Target, a GNAT family protein from Phenylobacterium sp.: MITDPPQVHGFELRALEESDAPGLLDLFSDPEVCAFMDIEPLQTEFEALDIIDWAQAQAAQGVGVRWGVRQAGAPRLIGTVGFNRIERSRGRWGEIAYDLARDQWGRGVMSAILPAILARGFKDWELLRLEAMVTAGNTRSCTLLQRMGFRQEGVLARRGYWKGRAWDQLVFARLAD

Starting antibody Fv: VH: EVQLEQSGAELMKPGASVKISCKATGYLYMLFAIEWIKQRPGHSLEWIGEIRFINQKAYYNEKVKGKVTFTADASSNTAYMQLSSLTSEDSAVYYCARFHQGISYWGQGTTLTVSS VL: DIELTQSPATLSVTPGDSVSLSCRASQSVKNAVHWYQQKSHESPRLLIKYASELSSGIPSRFSGSGSGTDFTLSINSVETEDFGVYFCQQIYKRHKTFGGGTKLDIK

The two are predicted to dock like this:
């Protein structure tokens, strides 16, 4: 199943479900978490349900997956991680995405989780390329990706449009060994 | 911006069925659902449910279960509401709407009159 | 289901008066309340979003306040075009309930 979570010591990953809506609202209601995303901070559980419905539809089509992240044994949703796109027809690549609650920043959480995500893409799904799109100015994400062996391949000028303006998108990629 | 265009007014007999359409045009990024709202003359607005385009999943107000059926055609960005076994209590203006990130788009409304 | 109770049902006022309309939710909806104005034979018009944010193009004489369960729409110095019916809506949950409405009539 595309939704089968990778195993990560110290963390529990589970595909997003409707019951995650309160936790997802808490996660994405923080303006700092949403600063470089194409969404405004959420104010309602319905807005969180919209995100969950989107993630479930992607998984049902086999073209993406999003797992909620928790510390092992803890009920609180502290982040999400997964693939916004999995291409296996005219390519062998995936686009990863992730986010983390602000109080979890600087603790190595995503550094601990992302290796399993990379292994899922490269080893389990035999993808040749993993990529991430990073909004210009998001230096925390850039630094994390570089640590995970990604390299910036370019800038897609004004590729994004949200929050009433255009945004440059940085293209990071890592190739299979 | 999104524009919602509804089908025209309907005059129906009791016991008949009717299908009302709502076509979305314009900037359709993140168009995941259409909401349906009923307003009887002199009454408040009543949420009657939603239809989601991607998975065709419908959610109904319990009060209208068995009365209405929602469908959607993602290729034409058109949502449909069918009302069955019409009675005079179904006489109302029906709106389609889209609520997204504090934005509220409304169709022009479709007046349904059920008279013997 | 979250119930929204609006009061009063009707207000009769003279242009220039200031008024406040109440909306009470049966459980917390945080700030997820919208206010609409509806005139005869028209679709609702969004006035206030998220309890207090003025919608684009809406005159500054309109304002909203509240959070949790108690919400208020205020109109400072009512104008003749302000007569009509006012609805609150909660958008916190999927089942987006509306209040019963407050009719603003000319005295």
């Amino acid at each position: 199943m595309i939704t089968d979570p990778p195993q990560v010591h110290g963390f529990e990953l589970r595909a997003l479900e409707e019951s995650d809506a309160p936790g997802l609202l808490d996660l994405f209601s923080d303006p700092e978490v949403c600063a470089f995303m194409d969404i405004e901070p959420l104010q309602t559980e319905f807005e969180a349900l919209d995100i969950i419905d989107w993630a479930q539809a992607q998984a049902a089509q086999g073209v993406g997956v999003r797992w909620g992240v928790r510390q092992a044994g803890a009920p609180r949703l502290i982040g999400t991680v997964g693939f916004n796109r999995i291409e296996r027809s005219r390519g062998r690549w995936g686009e990863i995405a992730y986010d983390l609650a602000r109080d979890q920043w600087g603790r190595g959480v995503m550094s601990a989780i992302l290796p399993a995500i990379l292994a899922r893409g490269f080893k389990d799904w035999e993808l040749l390329r993993l990529e991430a799109m990073v909004t210009a100015g998001n230096t925390r994400s850039c630094t994390l990706l570089q640590r995970m062996g990604f390299r910036q391949e370019g800038v897609l000028a004004r590729r994004g449009y949200w929050k009433g303006r255009a945004w440059d998108q940085l293209v990071f990629a890592r190739l299979a060994d | 911006e999104v524009q919602l265009e509804q089908s025209g007014a309907e005059l129906m007999k009791p016991g008949a069925s009717v299908k009302i359409s709502c076509k979305a045009t314009g900037y359709l990024y993140m168009l995941f659902a259409i909401e349906w709202i009923k307003q009887r003359p002199g009454h408040s607005l009543e949420w009657i449910g939603e239809i989601r385009f991607i998975n065709q999943k419908a959610y109904y107000n319990e009060k209208v279960k068995g009365k209405v059926t929602f469908t959607a055609d993602a290729s034409s960005n058109t949502a449909y509401m069918q009302l069955s076994s019409l009675t005079s209590e179904d006489s109302a203006v029906y709106y389609c709407a889209r609520f997204h990130q504090g934005i509220s788009y409304w169709g022009q409304g479709t007046t349904l009159t059920v008279s013997s | 289901d979250i119930e929204l109770t609006q009061s009063p049902a009707t207000l009769s006022v003279t242009p220039g008066d200031s008024v406040s309309l109440s909306c009470r939710a049966s459980q917390s909806v945080k700030n997820a309340v919208h206010w609409y104005q509806q005139k005869s034979h028209e679709s609702p018009r969004l006035l206030i979003k998220y309890a207090s944010e003025l919608s684009s193009g809406i005159p500054s004489r309109f304002s909203g306040s509240g959070s949790g369960t108690d919400f208020t729409l205020s109109i400072n110095s009512v104008e003749t075009e302000d007569f009509g019916v006012y609805f609150c809506q909660q958008i916190y949950k999927r089942h987006k309930t509306f209040g019963g409405g407050t009719k603003l009539d000319i005295k």

The site is an acidic, largely helical patch of the target. E18, E45, E47, D50 and D53 lie among hydrophobic L25, F46, L49 and W54, beside a loop running from D38 to T44. Binder residues are marked HC (heavy chain) or LC (light chain), unmarked residues are the target's, and numbering is sequential along each chain. Nothing here is measured: structures and binding effects are all computational predictions.

At the start, HC R52 forms salt bridges with D50 and D53, LC R94 with E18 and D53, and LC K93 with E45. LC Y92 pairs backbone to backbone with E45 and F46. Each step builds on the incumbent, the best design so far.

Step 1 changes Y to N at HC position 59, Y to H at LC position 50 and K to I at LC position 96. In this model, the trio appears to improve binding, and it becomes the incumbent. HC N59 gives up tyrosine's hydrogen bond to E18, and LC H50 hydrogen-bonds to Q43 instead of E47. LC I96 rests against F46 as the lysine did, and HC E35 now joins it. An uncharged side chain plausibly suits that ring better, though no replacement is tested alone.

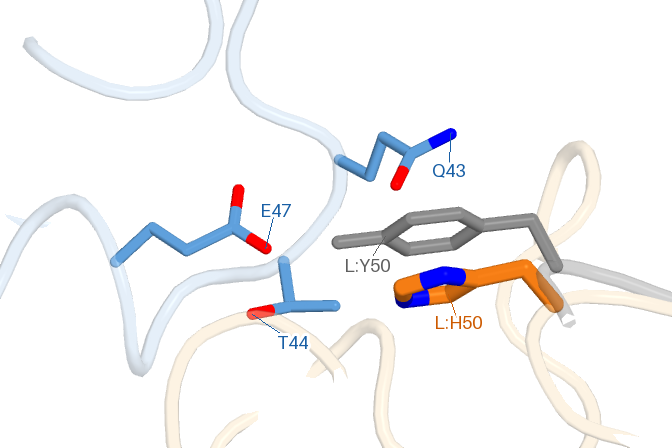
Y to H at LC position 50 near target Q43, T44 and E47, with the old side chain gray, the new one orange and the target's residues blue. Throughout, dashed lines are the polar contacts of just the one model drawn; the description keeps to bonds found in a majority of the models.

Step 2 changes L to Y at HC position 31 and R to S at LC position 94. Against the incumbent, the prediction is worse. HC Y31 reaches D53, W54 and A57, where leucine made no lasting contact. LC S94 hydrogen-bonds to E45 but loses arginine's salt bridge to E18 and its packing on L49, and HC R52 lets go of D50. The lost charge pairing probably outweighs the new packing.

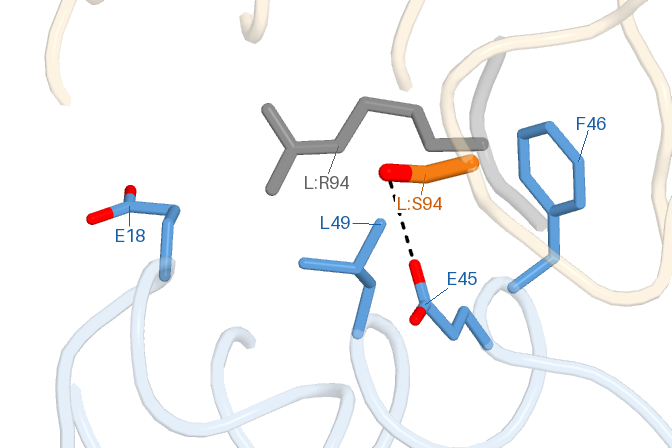
R to S at LC position 94, with target E18, E45, F46 and L49.

Step 3 changes R to D at HC position 52 and F to Y at HC position 99. For predicted binding, the pair is severely detrimental. No reliable bound structure emerges, so there are no new contacts to read. HC F99 only grazed F46, whereas HC R52 paired with D50 and D53. Putting a carboxylate opposite those acids is the likelier problem.

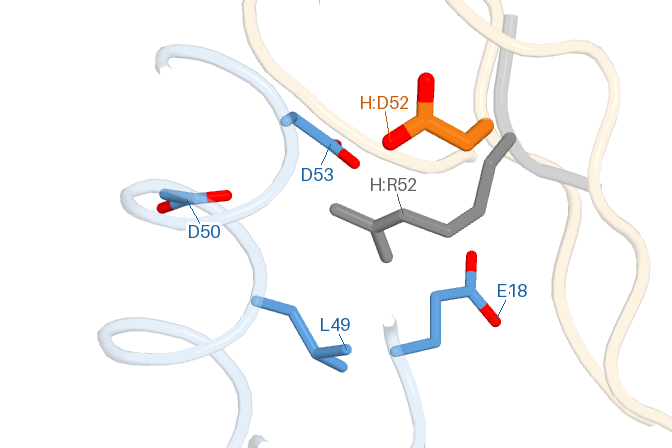
R to D at HC position 52, overlaid on the earlier design's pose, with target E18, L49, D50 and D53.

Step 4 changes M to K at HC position 30 and H to Y at LC position 50. Carrying these, the binder is predicted to hold the target more tightly, and both are kept. The restored LC Y50 lies against Q43 and again hydrogen-bonds to E47, suggesting that step 1 succeeded despite its histidine. HC K30 only brushes W54, though extra positive charge may help near this acidic surface.

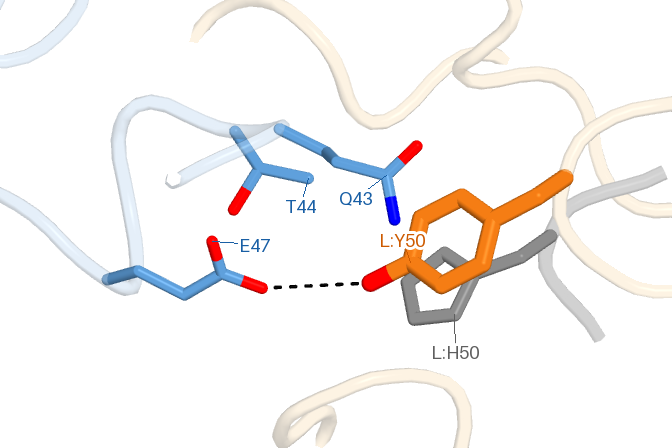
H to Y at LC position 50, with target Q43, T44 and E47.

Step 5 changes N to V at HC position 55, Y to H at LC position 50 and I to Q at LC position 91. The modelled binding weakens, and the incumbent stays. HC V55 trades a hydrogen bond to Q56 for packing on Q56 and A57. LC H50 loses steady contact with the target, LC Q91 keeps F46 but leaves T44, and the salt bridge from HC R98 to D50 disappears. Any of these could contribute.

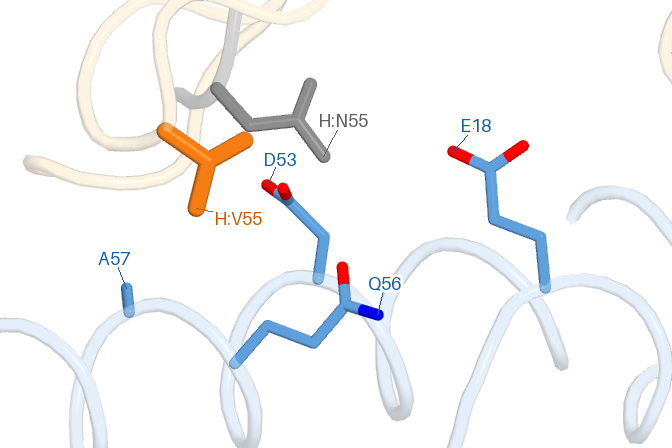
N to V at HC position 55, with target E18, D53, Q56 and A57.

Step 6 changes K to G at LC position 93 and I to Q at LC position 96. The computed result is far worse than the incumbent, with no dependable placement on the target. Glycine cannot reproduce lysine's salt bridge to E45 and may loosen CDR-L3, while glutamine puts a polar amide where isoleucine met F46.

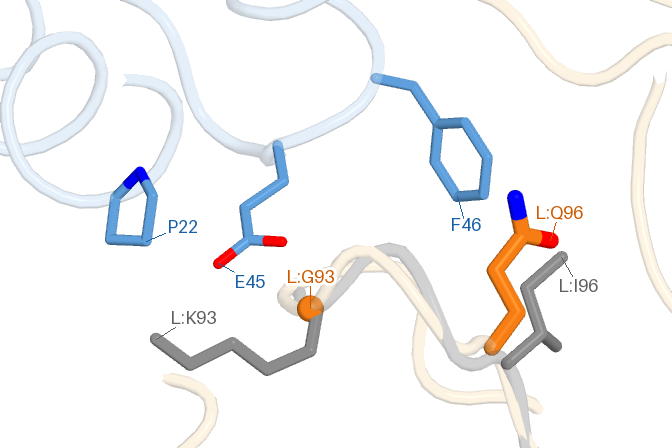
K to G at LC position 93 and I to Q at LC position 96, overlaid on the earlier design's pose, with target P22, E45 and F46.

Step 7 changes E to Q at LC position 53 and Y to W at LC position 92. For predicted binding this is beneficial, and both carry forward. The incumbent's tyrosine touched L25 and paired with the E45 backbone. LC W92 also covers T44 and E45 and extends the backbone pairing to F46, so the larger ring seems to seat the loop better. LC Q53 only skims Q43, but it removes a negative charge near an acidic target.

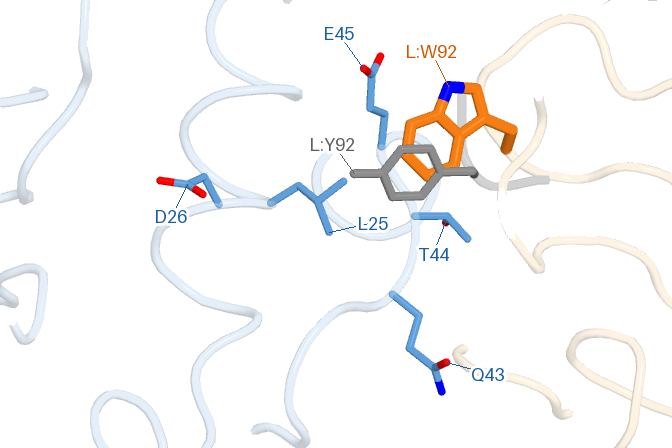
Y to W at LC position 92, with target L25, D26, Q43, T44 and E45.

Step 8 changes E to N at HC position 35 and I to V at LC position 91. With these, the expected interaction is much weaker than the incumbent's. Both old side chains lay against F46, and neither shorter one does, although LC V91 keeps the backbone hydrogen bond to T44. HC R98 also loses D50. New salt bridges from LC K93 and LC R94 apparently cannot compensate.

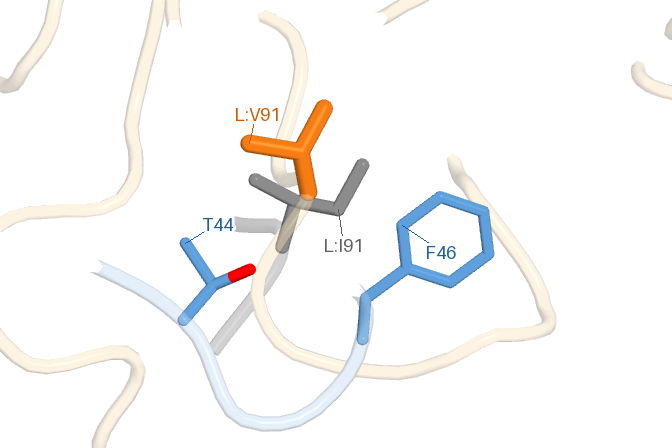
I to V at LC position 91, with target T44 and F46.

Step 9 changes R to H at HC position 98 and Y to W at LC position 50. In the model, this leaves a far poorer binder. Histidine, shorter and mostly neutral, drops the salt bridge to D50. LC W50 lies against Q43 and T44 but lacks the hydroxyl that reached E47. The added bulk seems a poor exchange for those polar contacts.

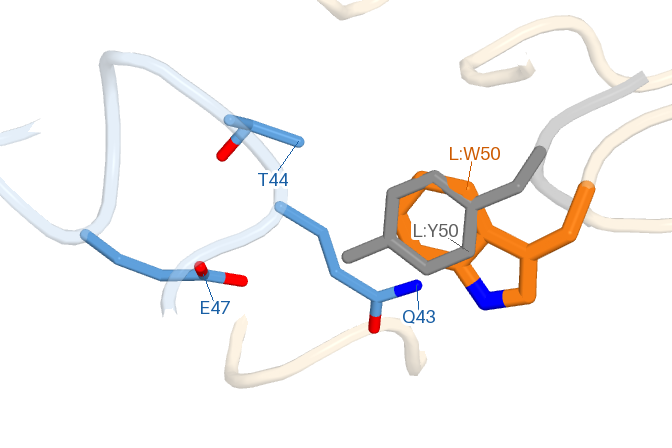
Y to W at LC position 50, with target Q43, T44 and E47.

Step 10 changes N to G at HC position 55, I to T at LC position 91 and R to P at LC position 94. The prediction falls far below the incumbent and yields no trustworthy complex. Glycine removes the side chain that by now hydrogen-bonds to D53, and threonine offers F46 less hydrophobic surface. Proline removes the charge that paired with E18 and constrains the backbone. The blame cannot be divided.

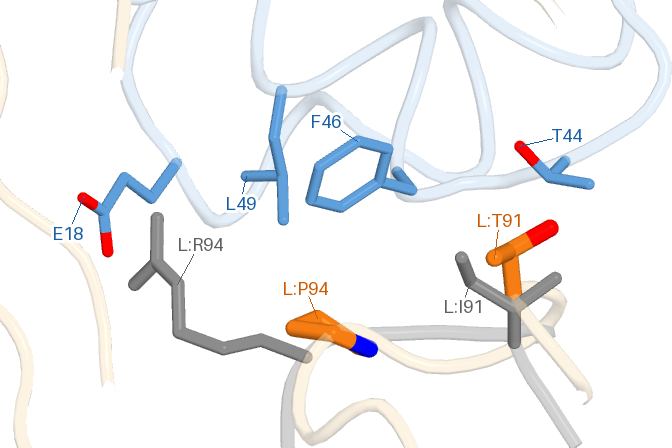
R to P at LC position 94 and I to T at LC position 91, overlaid on the earlier design's pose, with target E18, T44, F46 and L49.

Step 11 changes Q to L at LC position 53 and W to Y at LC position 92. As far as modelled binding goes, this is highly detrimental. LC Y92 retreats to L25 and the E45 backbone, undoing the wider contact from step 7. LC L53 makes no stable contact, and LC Y50 loses E47. This supports tryptophan at LC position 92, although LC position 53 changes in both comparisons.

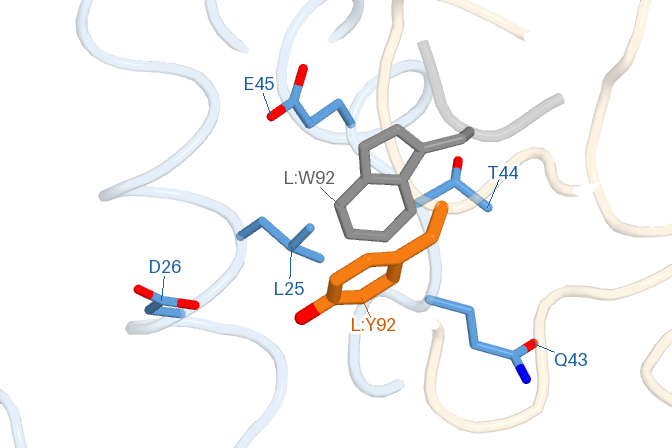
W to Y at LC position 92, with target L25, D26, Q43, T44 and E45.

Step 12 changes E to D at HC position 35, F to K at HC position 99 and I to L at LC position 91. The resulting binder is predicted to grip far more weakly. HC D35 falls short of F46, as asparagine did. HC K99 and LC L91 both touch that ring, but the backbone hydrogen bond from LC position 91 to T44 goes, as does HC R98's salt bridge to D50. Contact with F46 alone seems insufficient.

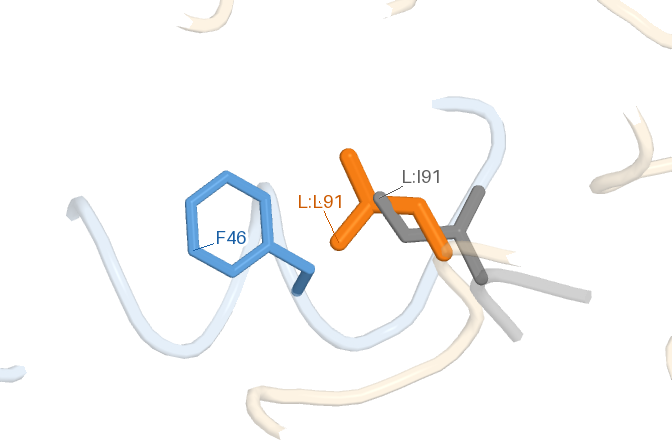
I to L at LC position 91, with target F46.

Step 13 changes R to K at HC position 52 and N to G at HC position 55. In this model, binding appears stronger, and the variant becomes the incumbent. HC K52 preserves the salt bridges to D50 and D53. HC G55 gives up the hydrogen bond to D53, while HC K57 settles against that residue and HC L31 gains W54. Glycine may let CDR-H2 fit more closely, and its tolerance here points to the LC replacements as the trouble in step 10.

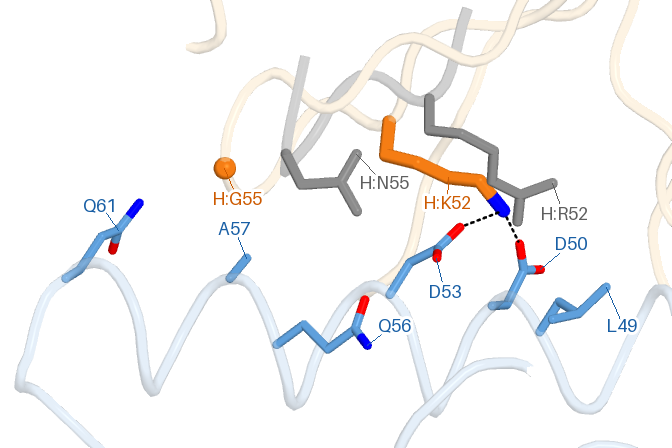
R to K at HC position 52 and N to G at HC position 55, with target L49, D50, D53, Q56, A57 and Q61.

Step 14 changes H to D at HC position 100 and K to G at LC position 93. The computed outcome is worse than the incumbent, so neither is kept. HC H100 was in slight contact with D50, and aspartate, perhaps repelled, makes no steady contact. LC G93 forfeits the salt bridge to E45, and HC K30 loses one it had acquired with D38.

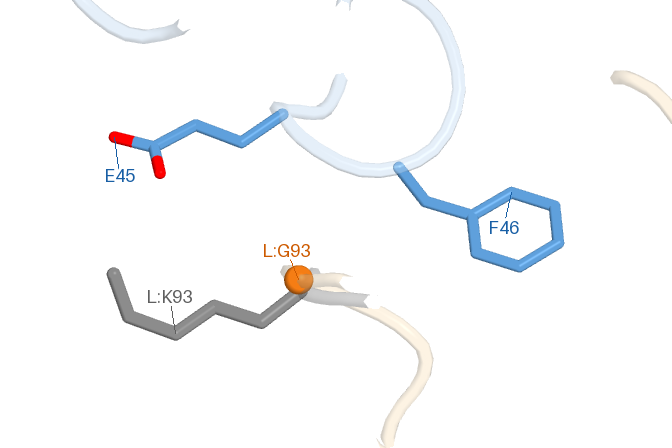
K to G at LC position 93, with target E45 and F46.

The best design overall comes from step 13 and is predicted to bind far better than the start: VH: EVQLEQSGAELMKPGASVKISCKATGYLYKLFAIEWIKQRPGHSLEWIGEIKFIGQKANYNEKVKGKVTFTADASSNTAYMQLSSLTSEDSAVYYCARFHQGISYWGQGTTLTVSS VL: DIELTQSPATLSVTPGDSVSLSCRASQSVKNAVHWYQQKSHESPRLLIKYASQLSSGIPSRFSGSGSGTDFTLSINSVETEDFGVYFCQQIWKRHITFGGGTKLDIK

It carries HC K30, K52, G55 and N59, plus LC Q53, W92 and I96.

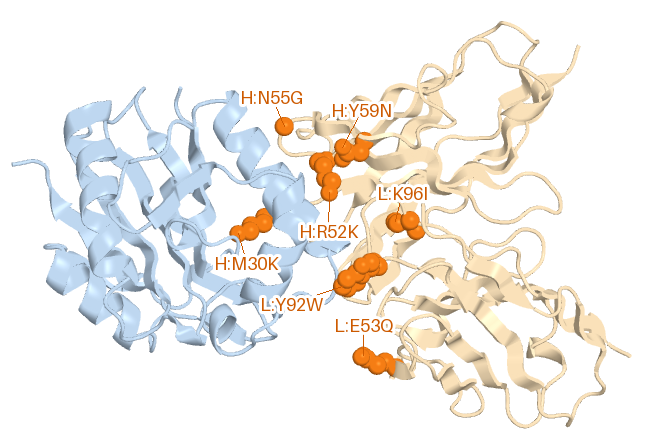
The whole final complex, with the target pale blue, the binder pale orange and side chains that differ from the start as orange spheres.

The predictions favor positive side chains facing the target's acids: HC K52 and HC R98 at D50, HC K52, HC K57 and LC R94 around D53 and E18, LC K93 at E45, and HC K30 at D38. They favor close packing around F46 from LC I91, LC I96 and the full length of HC E35. LC position 92 does best with tryptophan spanning L25, T44 and E45, and LC position 50 with tyrosine, whose hydroxyl reaches E47.

Bearing in mind that every replacement comes with others, the things to avoid are new acids facing D50 or D53, loss of those positive charges, and shorter or more polar side chains around F46.